Target, a PadR family transcriptional regulator from Actinoplanes rishiriensis: MQRVDTTQLLKGVLDLAVLAVLRDEDGYGYDILRRLRAAGLDDVGDASVYGTLRRLFNAGFLNTYVVPSDEGPHRKYYALNAAGRAELQRSGKIWQGFASIMEDLLRDRGAA

Starting nanobody: QVQLVESGGGSVQPGESLRLSCQASGRSSGLGVMAWYRQAPGKQRELVARIYYKGDADYGDSAWGRFTISRDNTRNTVYLQMTSLNVEDTAVYYCNGENFLAAFLGSGEGYWGRGTQVTVSS

Here is the predicted structure of the unmutated complex.
């Protein structure tokens, strides 16, 4: 007996969101969190972003590098590798299909 | 449960064309990704083509330029138009489908048809 619960779905949505942010520009954890919140995901916390980054890195979708900082520990940046870009395209296309179904279901009667 | 049934296989001569169909029954509106795979005797099953709900498609190396995948979401059917067939295309062709959540989360769950034989004889 298999089912998808809300937690698994939210992890999948966060995976896609983080991949999309990194497509635009490499980033470190706090930077990625700020960009997610600026996009309207205000409820996303630090632990969720770092958990997502660990999950995506362990799945082989990210490269990392370290940038020196004058004011504390060095920053660890994340970047999409080729597999990560492919995963963004794959999961994004599936999401777009789901979104189009939801748009159709929500469409008012009489729309073209 | 979703059931997938392939049709359109058969024997043809090199250079000829075939169109495969795969009808999904049951909860087919939930199939976010559909695909054709093939397996020739003694070989591993390989991807031929994959199609997403909105119509985007990916092609395996063996199909590039000769085969076209399409889907009709209102009939819950996926098609593979095969042209310029050669003897290397002889295989059992399998329909595959995954629901939206399984495909999105990468769970590996999905549905398989029984396959349809394509034979190209010279």
């Amino acid at each position: 007996m298999q089912r998808v619960d809300t937690t698994q779905l939210l992890k999948g949505v966060l995976d896609l969101a983080v991949l999309a942010v990194l497509r635009d520009e490499d980033g470190y954890g706090y930077d990625i969190l700020r960009r997610l919140r600026a996009a309207g995901l205000d409820d996303v916390g630090d632990a969720s972003v770092y958990g997502t980054l660990r999950r995506l890195f362990n799945a082989g979708f990210l490269n990392t590098y370290v940038v020196p900082s004058d004011e504390g520990p060095h920053r660890k940046y994340y970047a999409l590798n080729a597999a990560g870009r492919a995963e963004l395209q794959r999961s994004g296309k599936i999401w777009q299909g789901f979104a189009s179904i939801m748009e159709d279901l929500l469409r008012d009667r009489g729309a073209a | 449960q979703v059931q997938l049934v392939e049709s359109g296989g058969g024997s043809v001569q090199p250079g000829e064309s075939l169109r495969l169909s795969c009808q999904a029954s049951g909860r087919s509106s939930g199939l976010g990704v559909m695909a054709w795979y093939r397996q020739a005797p003694g070989k591993q099953r390989e991807l031929v083509a994959r199609i997403y709900y909105k119509g985007d498609a990916d092609y395996g190396d063996s199909a590039w330029g000769r085969f076209t995948i399409s889907r009709d979401n209102t009939r819950n059917t996926v098609y593979l138009q095969m042209t310029s067939l050669n003897v290397e295309d002889t295989a059992v062709y399998y329909c595959n489908g995954e629901n939206f959540l399984a495909a999105f989360l990468g769970s590996g769950e999905g549905y398989w048809g029984r396959g349809t034989q394509v034979t190209v004889s010279s």

The site was largely helical. The binder's CDR2 lay against the target's Lys93 to Ile101 stretch, while CDR3 reached between that helix and the target's N-terminal region. Numbering is sequential along each chain, without an antibody scheme. All structures and binding outcomes here were computed rather than measured. Each candidate mutated the reference, meaning the best binder up to that point.

## Candidate 1: p.Phe104Gly

Binder Phe104, in CDR3, sat among target Leu9, Gly12, Val13, Leu16, Ser91, Ile94 and Trp95. Swapped into the reference, glycine impaired predicted binding. No reliable pose emerged, probably because removing the ring left this mostly hydrophobic pocket empty.

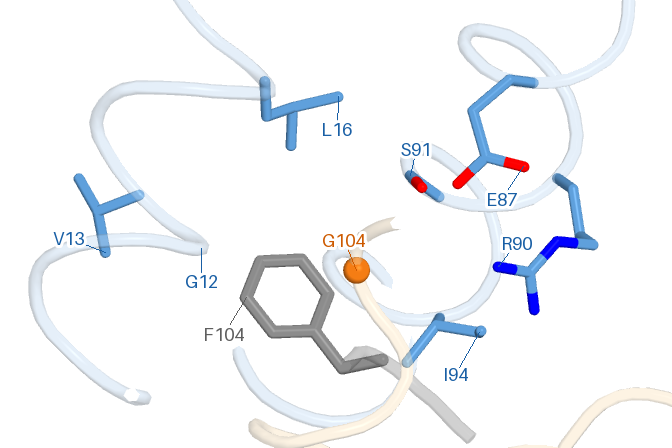
p.Phe104Gly (old side chain gray, new residue orange) with target residues in blue, including Val13, Leu16 and Ile94. These views use one predicted model apiece and draw its polar contacts as dashes; some don't hold up in repeat predictions, and the text doesn't count them.

## Candidate 2: p.Ala103Asn

Binder Ala103, in CDR3, touched target Ile94 and hydrogen-bonded through its backbone to Arg90. The variant was predicted to bind less tightly than the reference. Its placement was uncertain; a larger, polar side chain may fit poorly against Ile94.

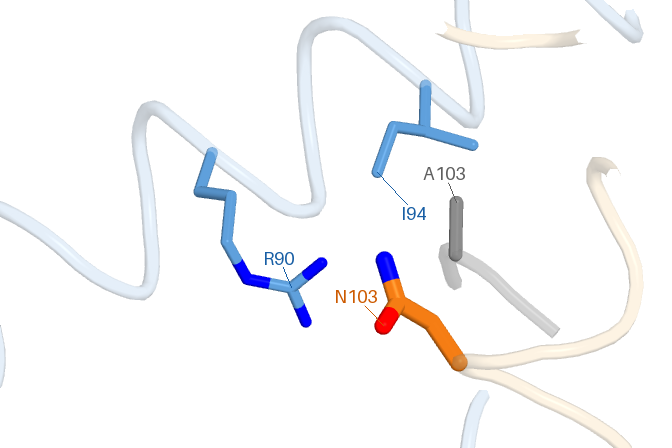
p.Ala103Asn laid onto the reference pose, beside target Arg90 and Ile94.

## Candidate 3: p.Gly106Arg

Binder Gly106, in CDR3, only grazed target Arg90. In the model, arginine left the binder better at binding, and this became the reference. Arg106 formed a salt bridge with target Glu87 and rested against Arg90, gains that apparently outweighed repulsion between the arginines.

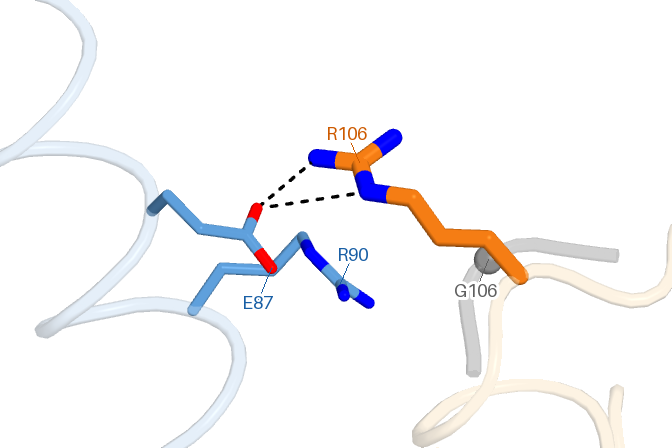
p.Gly106Arg with target Glu87 and Arg90.

## Candidate 4: p.Phe100Leu/p.Phe104His/p.Arg106Asn

In CDR3, Phe100 contacted target Gly97, Phe98 and Ile101, while binder Phe104 filled the pocket and Arg106 supplied the salt bridge. Together, the mutations severely impaired predicted binding. No dependable pose resulted. Burying polar histidine and losing the charge pair could both have contributed.

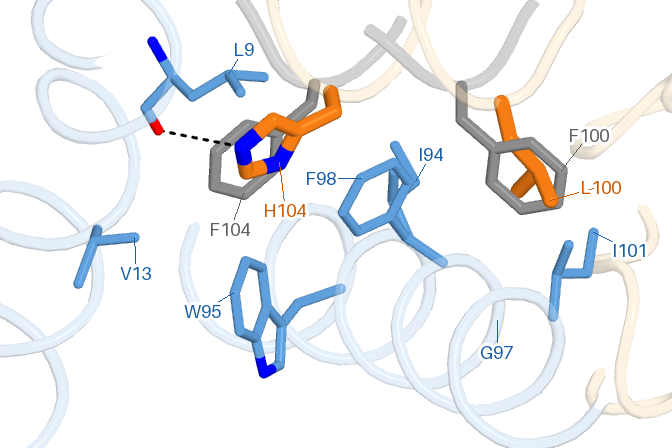
p.Phe100Leu/p.Phe104His near target Leu9, Trp95, Phe98 and Ile101.

## Candidate 5: p.Phe100Trp/p.Phe104Tyr

Both binder phenylalanines, one against target Phe98 and one in the pocket, became larger aromatics. This variant was predicted to bind far less tightly than the reference. It could not be placed confidently, perhaps because of tryptophan's bulk or a buried tyrosine hydroxyl.

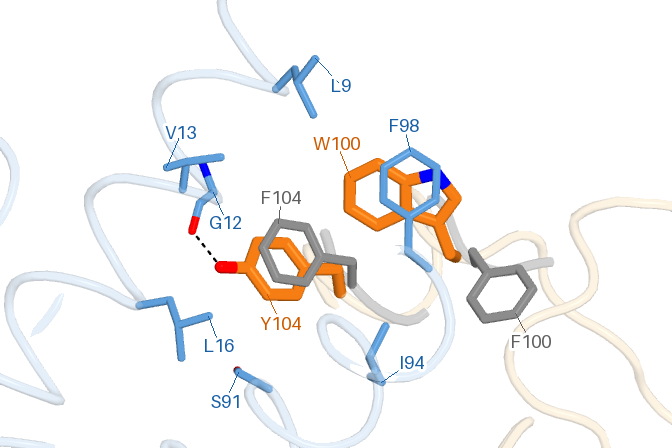
p.Phe100Trp/p.Phe104Tyr near target Val13, Leu16 and Phe98.

## Candidate 6: p.Lys54Leu/p.Ser107Ile

CDR2 Lys54 lay against target Gln96 and Gly97, and CDR3 Ser107 brushed target Gln2. The pair improved modelled binding and was carried forward. Leu54 kept the same partners, Ile107 settled against Gln2, and binder Leu101 gained contact with target Phe98. Added nonpolar packing plausibly helped, though neither mutation was tested alone.

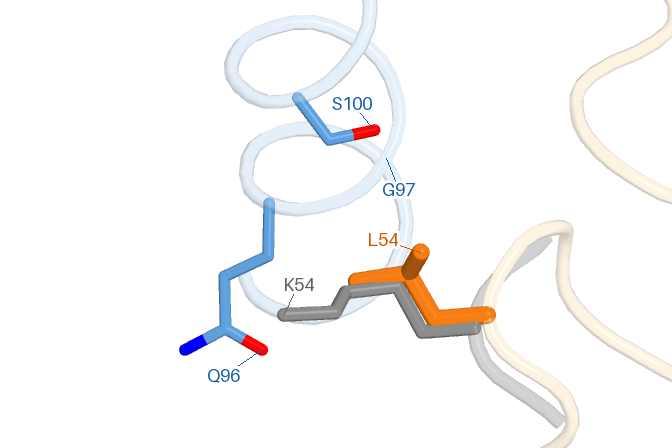
p.Lys54Leu with target Gln96, Gly97 and Ser100.

## Candidate 7: p.Asp58Glu

CDR2 Asp58 formed a salt bridge with target Lys93. Swapping in glutamate left predicted binding about the same, and the reference kept aspartate. The bridge persisted, suggesting that the flexible lysine accommodated either length of acid.

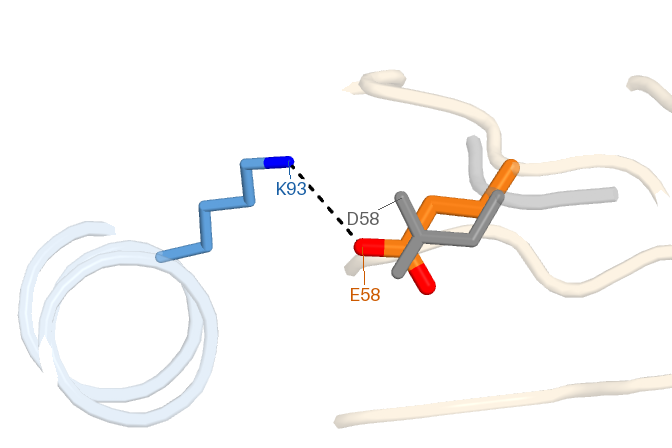
p.Asp58Glu with target Lys93.

## Candidate 8: p.Phe104Val/p.Arg106Asp

Binder Phe104 occupied the pocket, and Arg106 paired with target Glu87. The variant's computed binding was far weaker than the reference's. Its pose was unresolved, but valine would likely underfill the pocket, and aspartate could repel Glu87.

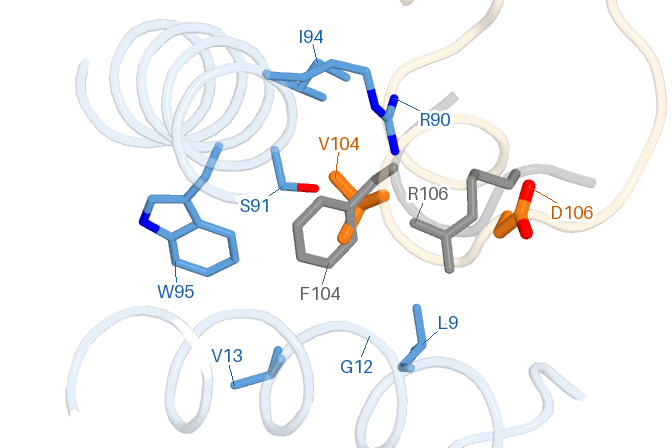
p.Phe104Val/p.Arg106Asp near target Val13, Arg90 and Trp95.

## Candidate 9: p.Tyr52Trp/p.Arg106Phe

CDR2 Tyr52 rested on target Arg90, Lys93 and Ile94, while binder Arg106 bridged to target Glu87. In the model, these mutations left the binder much worse at binding. No trustworthy pose emerged. Phenylalanine cannot form the bridge, and tryptophan may have crowded the helix.

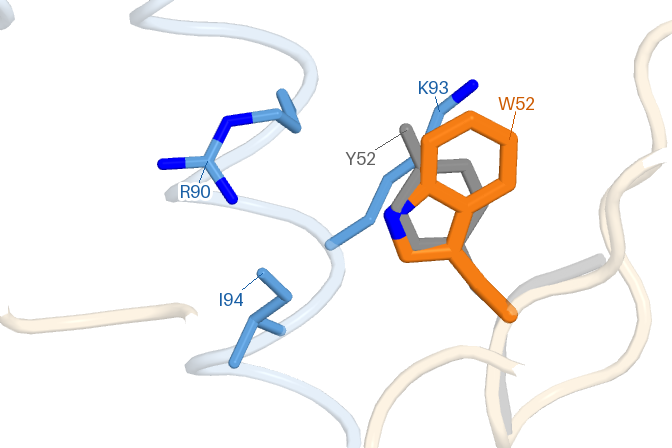
p.Tyr52Trp with target Arg90, Lys93 and Ile94.

## Candidate 10: p.Tyr52Asn

Binder Tyr52, covering that same patch, was mutated alone. Asparagine sharply impaired predicted binding. The new contacts could not be established, but a short amide probably could not replace the ring's broad packing surface.

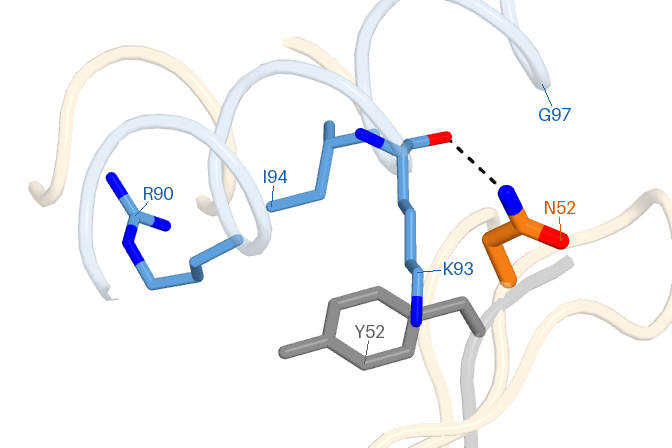
p.Tyr52Asn with target Arg90, Lys93, Ile94 and Gly97.

## Candidate 11: p.Asn99Asp/p.Arg106Gly/p.Ile107Leu

In CDR3, Asn99 touched target Met1, Arg106 engaged target Glu87 and Arg90, and Ile107 met target Gln2. The variant was predicted to bind less tightly than the reference. Only glancing target contacts remained at these positions: Asp99 with Met1, Gly106 with Arg90, and Leu107 with Val4 and Gln8. Given candidate 3, the lost salt bridge probably contributed.

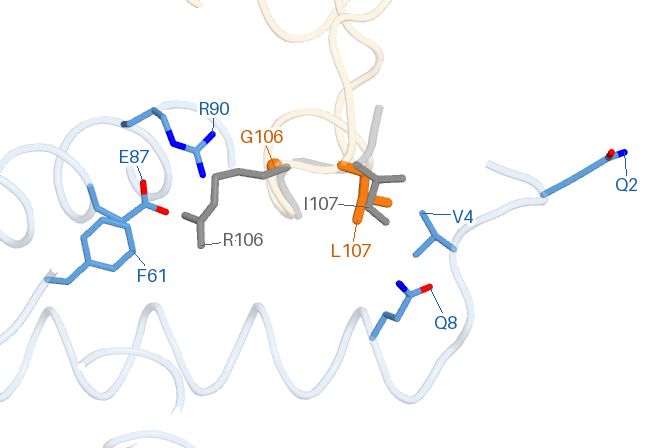
p.Arg106Gly/p.Ile107Leu near target Gln2, Val4, Gln8, Glu87 and Arg90.

## Candidate 12: p.Ala103Pro/p.Gly108Asn

Binder Ala103 made its backbone hydrogen bond to target Arg90, whereas CDR3 Gly108 had no consistent partner. The pair left modelled binding much worse. Pro103 still touched target Ile94 but lost the hydrogen bond. Binder Phe104 lost target Leu9 and Val13, and binder Val33 lost target Ile94.

New salt bridges joined binder Glu98 to target Arg90 and binder Arg106 to target Asp15, although Arg106 also approached the target's like-charged Arg55. This suggested a shifted pose, possibly because proline constrained the loop.

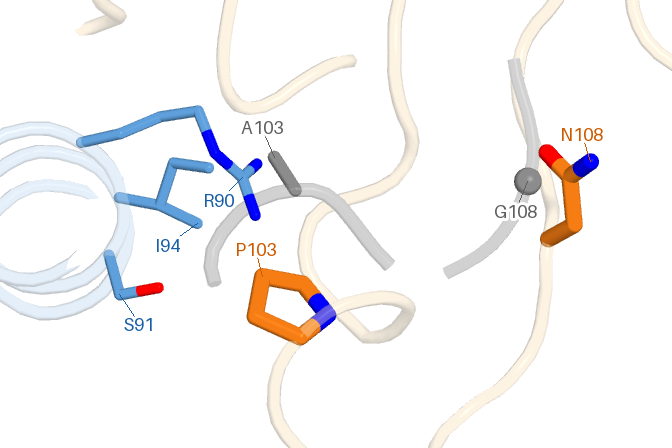
p.Ala103Pro/p.Gly108Asn near target Arg90, Ser91 and Ile94, with the reference laid onto the new pose.

## Candidate 13: p.Leu54Val/p.Tyr111Val

Binder Leu54 contacted target Gln96 and Gly97; CDR3 Tyr111 made no lasting target contact. Swapped into the reference, the valines impaired predicted binding. Val54 reached only Gln96, Val111 stayed off the interface, and binder Leu101 lost target Phe98. Shorter reach at 54 or altered loop support at 111 could have been responsible.

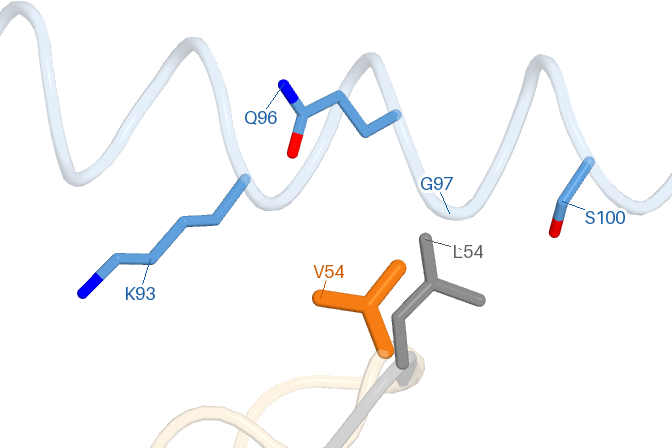
p.Leu54Val with target Lys93, Gln96, Gly97 and Ser100.

## Candidate 14: p.Asn99Leu/p.Phe100His/p.Ala102Ser

In CDR3, Asn99 touched target Met1, Phe100 covered target Gly97, Phe98 and Ile101, and binder Ala102 had no regular partner. The variant was predicted to bind more tightly and became the reference. Leu99 left Met1, His100 retained Phe98 and Ile101, and Ser102 skimmed target Val4. These contacts did not explain the gain.

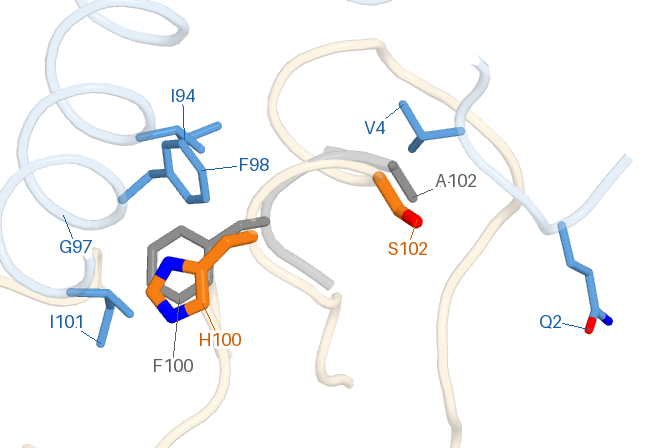
p.Phe100His/p.Ala102Ser near target Val4, Phe98 and Ile101.

## Candidate 15: p.Tyr52Ile

Binder Tyr52 now lay against target Lys93 and Ile94. In the model, isoleucine left the binder far worse at binding. Ile52 kept only Lys93, and binder Phe104 lost target Leu9. Hydrophobicity alone seemed insufficient without the ring's shape and reach.

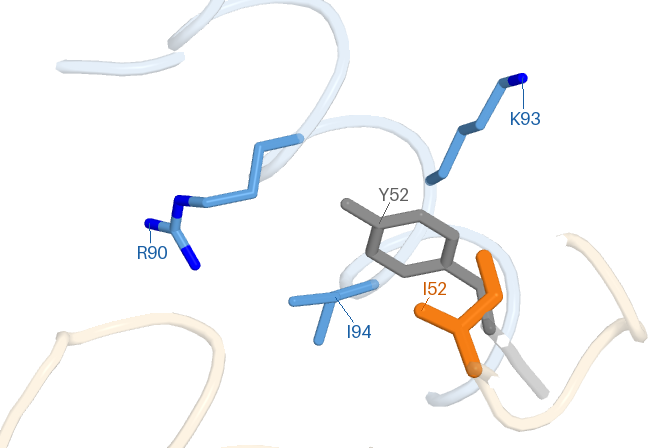
p.Tyr52Ile with target Arg90, Lys93 and Ile94.

## Candidate 16: p.Leu54Glu/p.Arg106Ser

Binder Leu54 met target Gln96 and Gly97, and binder Arg106 paired with target Glu87. The double swap greatly impaired predicted binding. Glu54 kept Gln96 and hydrogen-bonded to target Ser100, while Ser106 hydrogen-bonded to target Arg90. These bonds apparently did not repay the lost salt bridge and packing.

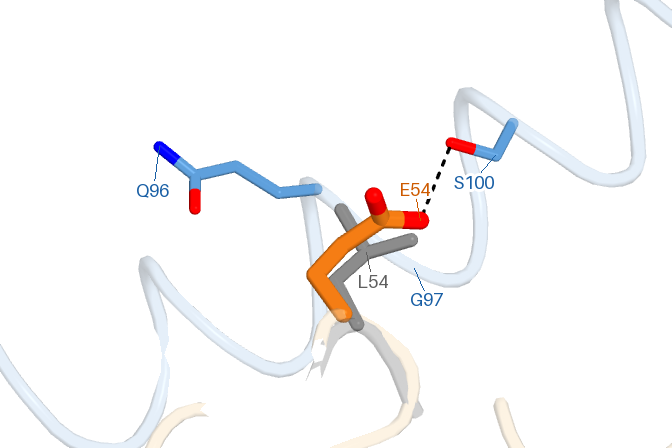
p.Leu54Glu with target Gln96, Gly97 and Ser100.

## Final design

The best design overall was candidate 14: QVQLVESGGGSVQPGESLRLSCQASGRSSGLGVMAWYRQAPGKQRELVARIYYLGDADYGDSAWGRFTISRDNTRNTVYLQMTSLNVEDTAVYYCNGELHLSAFLRIGEGYWGRGTQVTVSS

It carried p.Lys54Leu/p.Asn99Leu/p.Phe100His/p.Ala102Ser/p.Gly106Arg/p.Ser107Ile. Its predicted binding was far better than the starting nanobody's, with moderate confidence in the modelled interface.

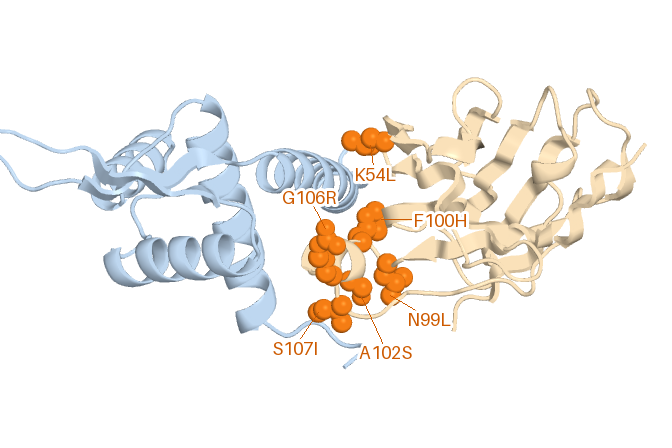
The final complex, with the target pale blue, the binder pale orange and side chains differing from the start as orange spheres.

## What the predictions favored

The predictions favored a binder anchored by Phe104 in the hydrophobic pocket and Tyr52 against target Lys93 and Ile94, with Arg106 reaching target Glu87. Small Ala103 suited the adjoining backbone hydrogen bond. Nonpolar Leu54 and Ile107 were favored as a pair, histidine was accommodated at 100 alongside other mutations, and either acid served at 58.

The clearest things to avoid were removing the ring at binder position 52 or 104 and placing asparagine at 103. Every combination that replaced Phe104 or Arg106 also weakened predicted binding, as did the one containing Pro103. New polar contacts were a poor trade in the model when they came with the loss of established packing and bonds.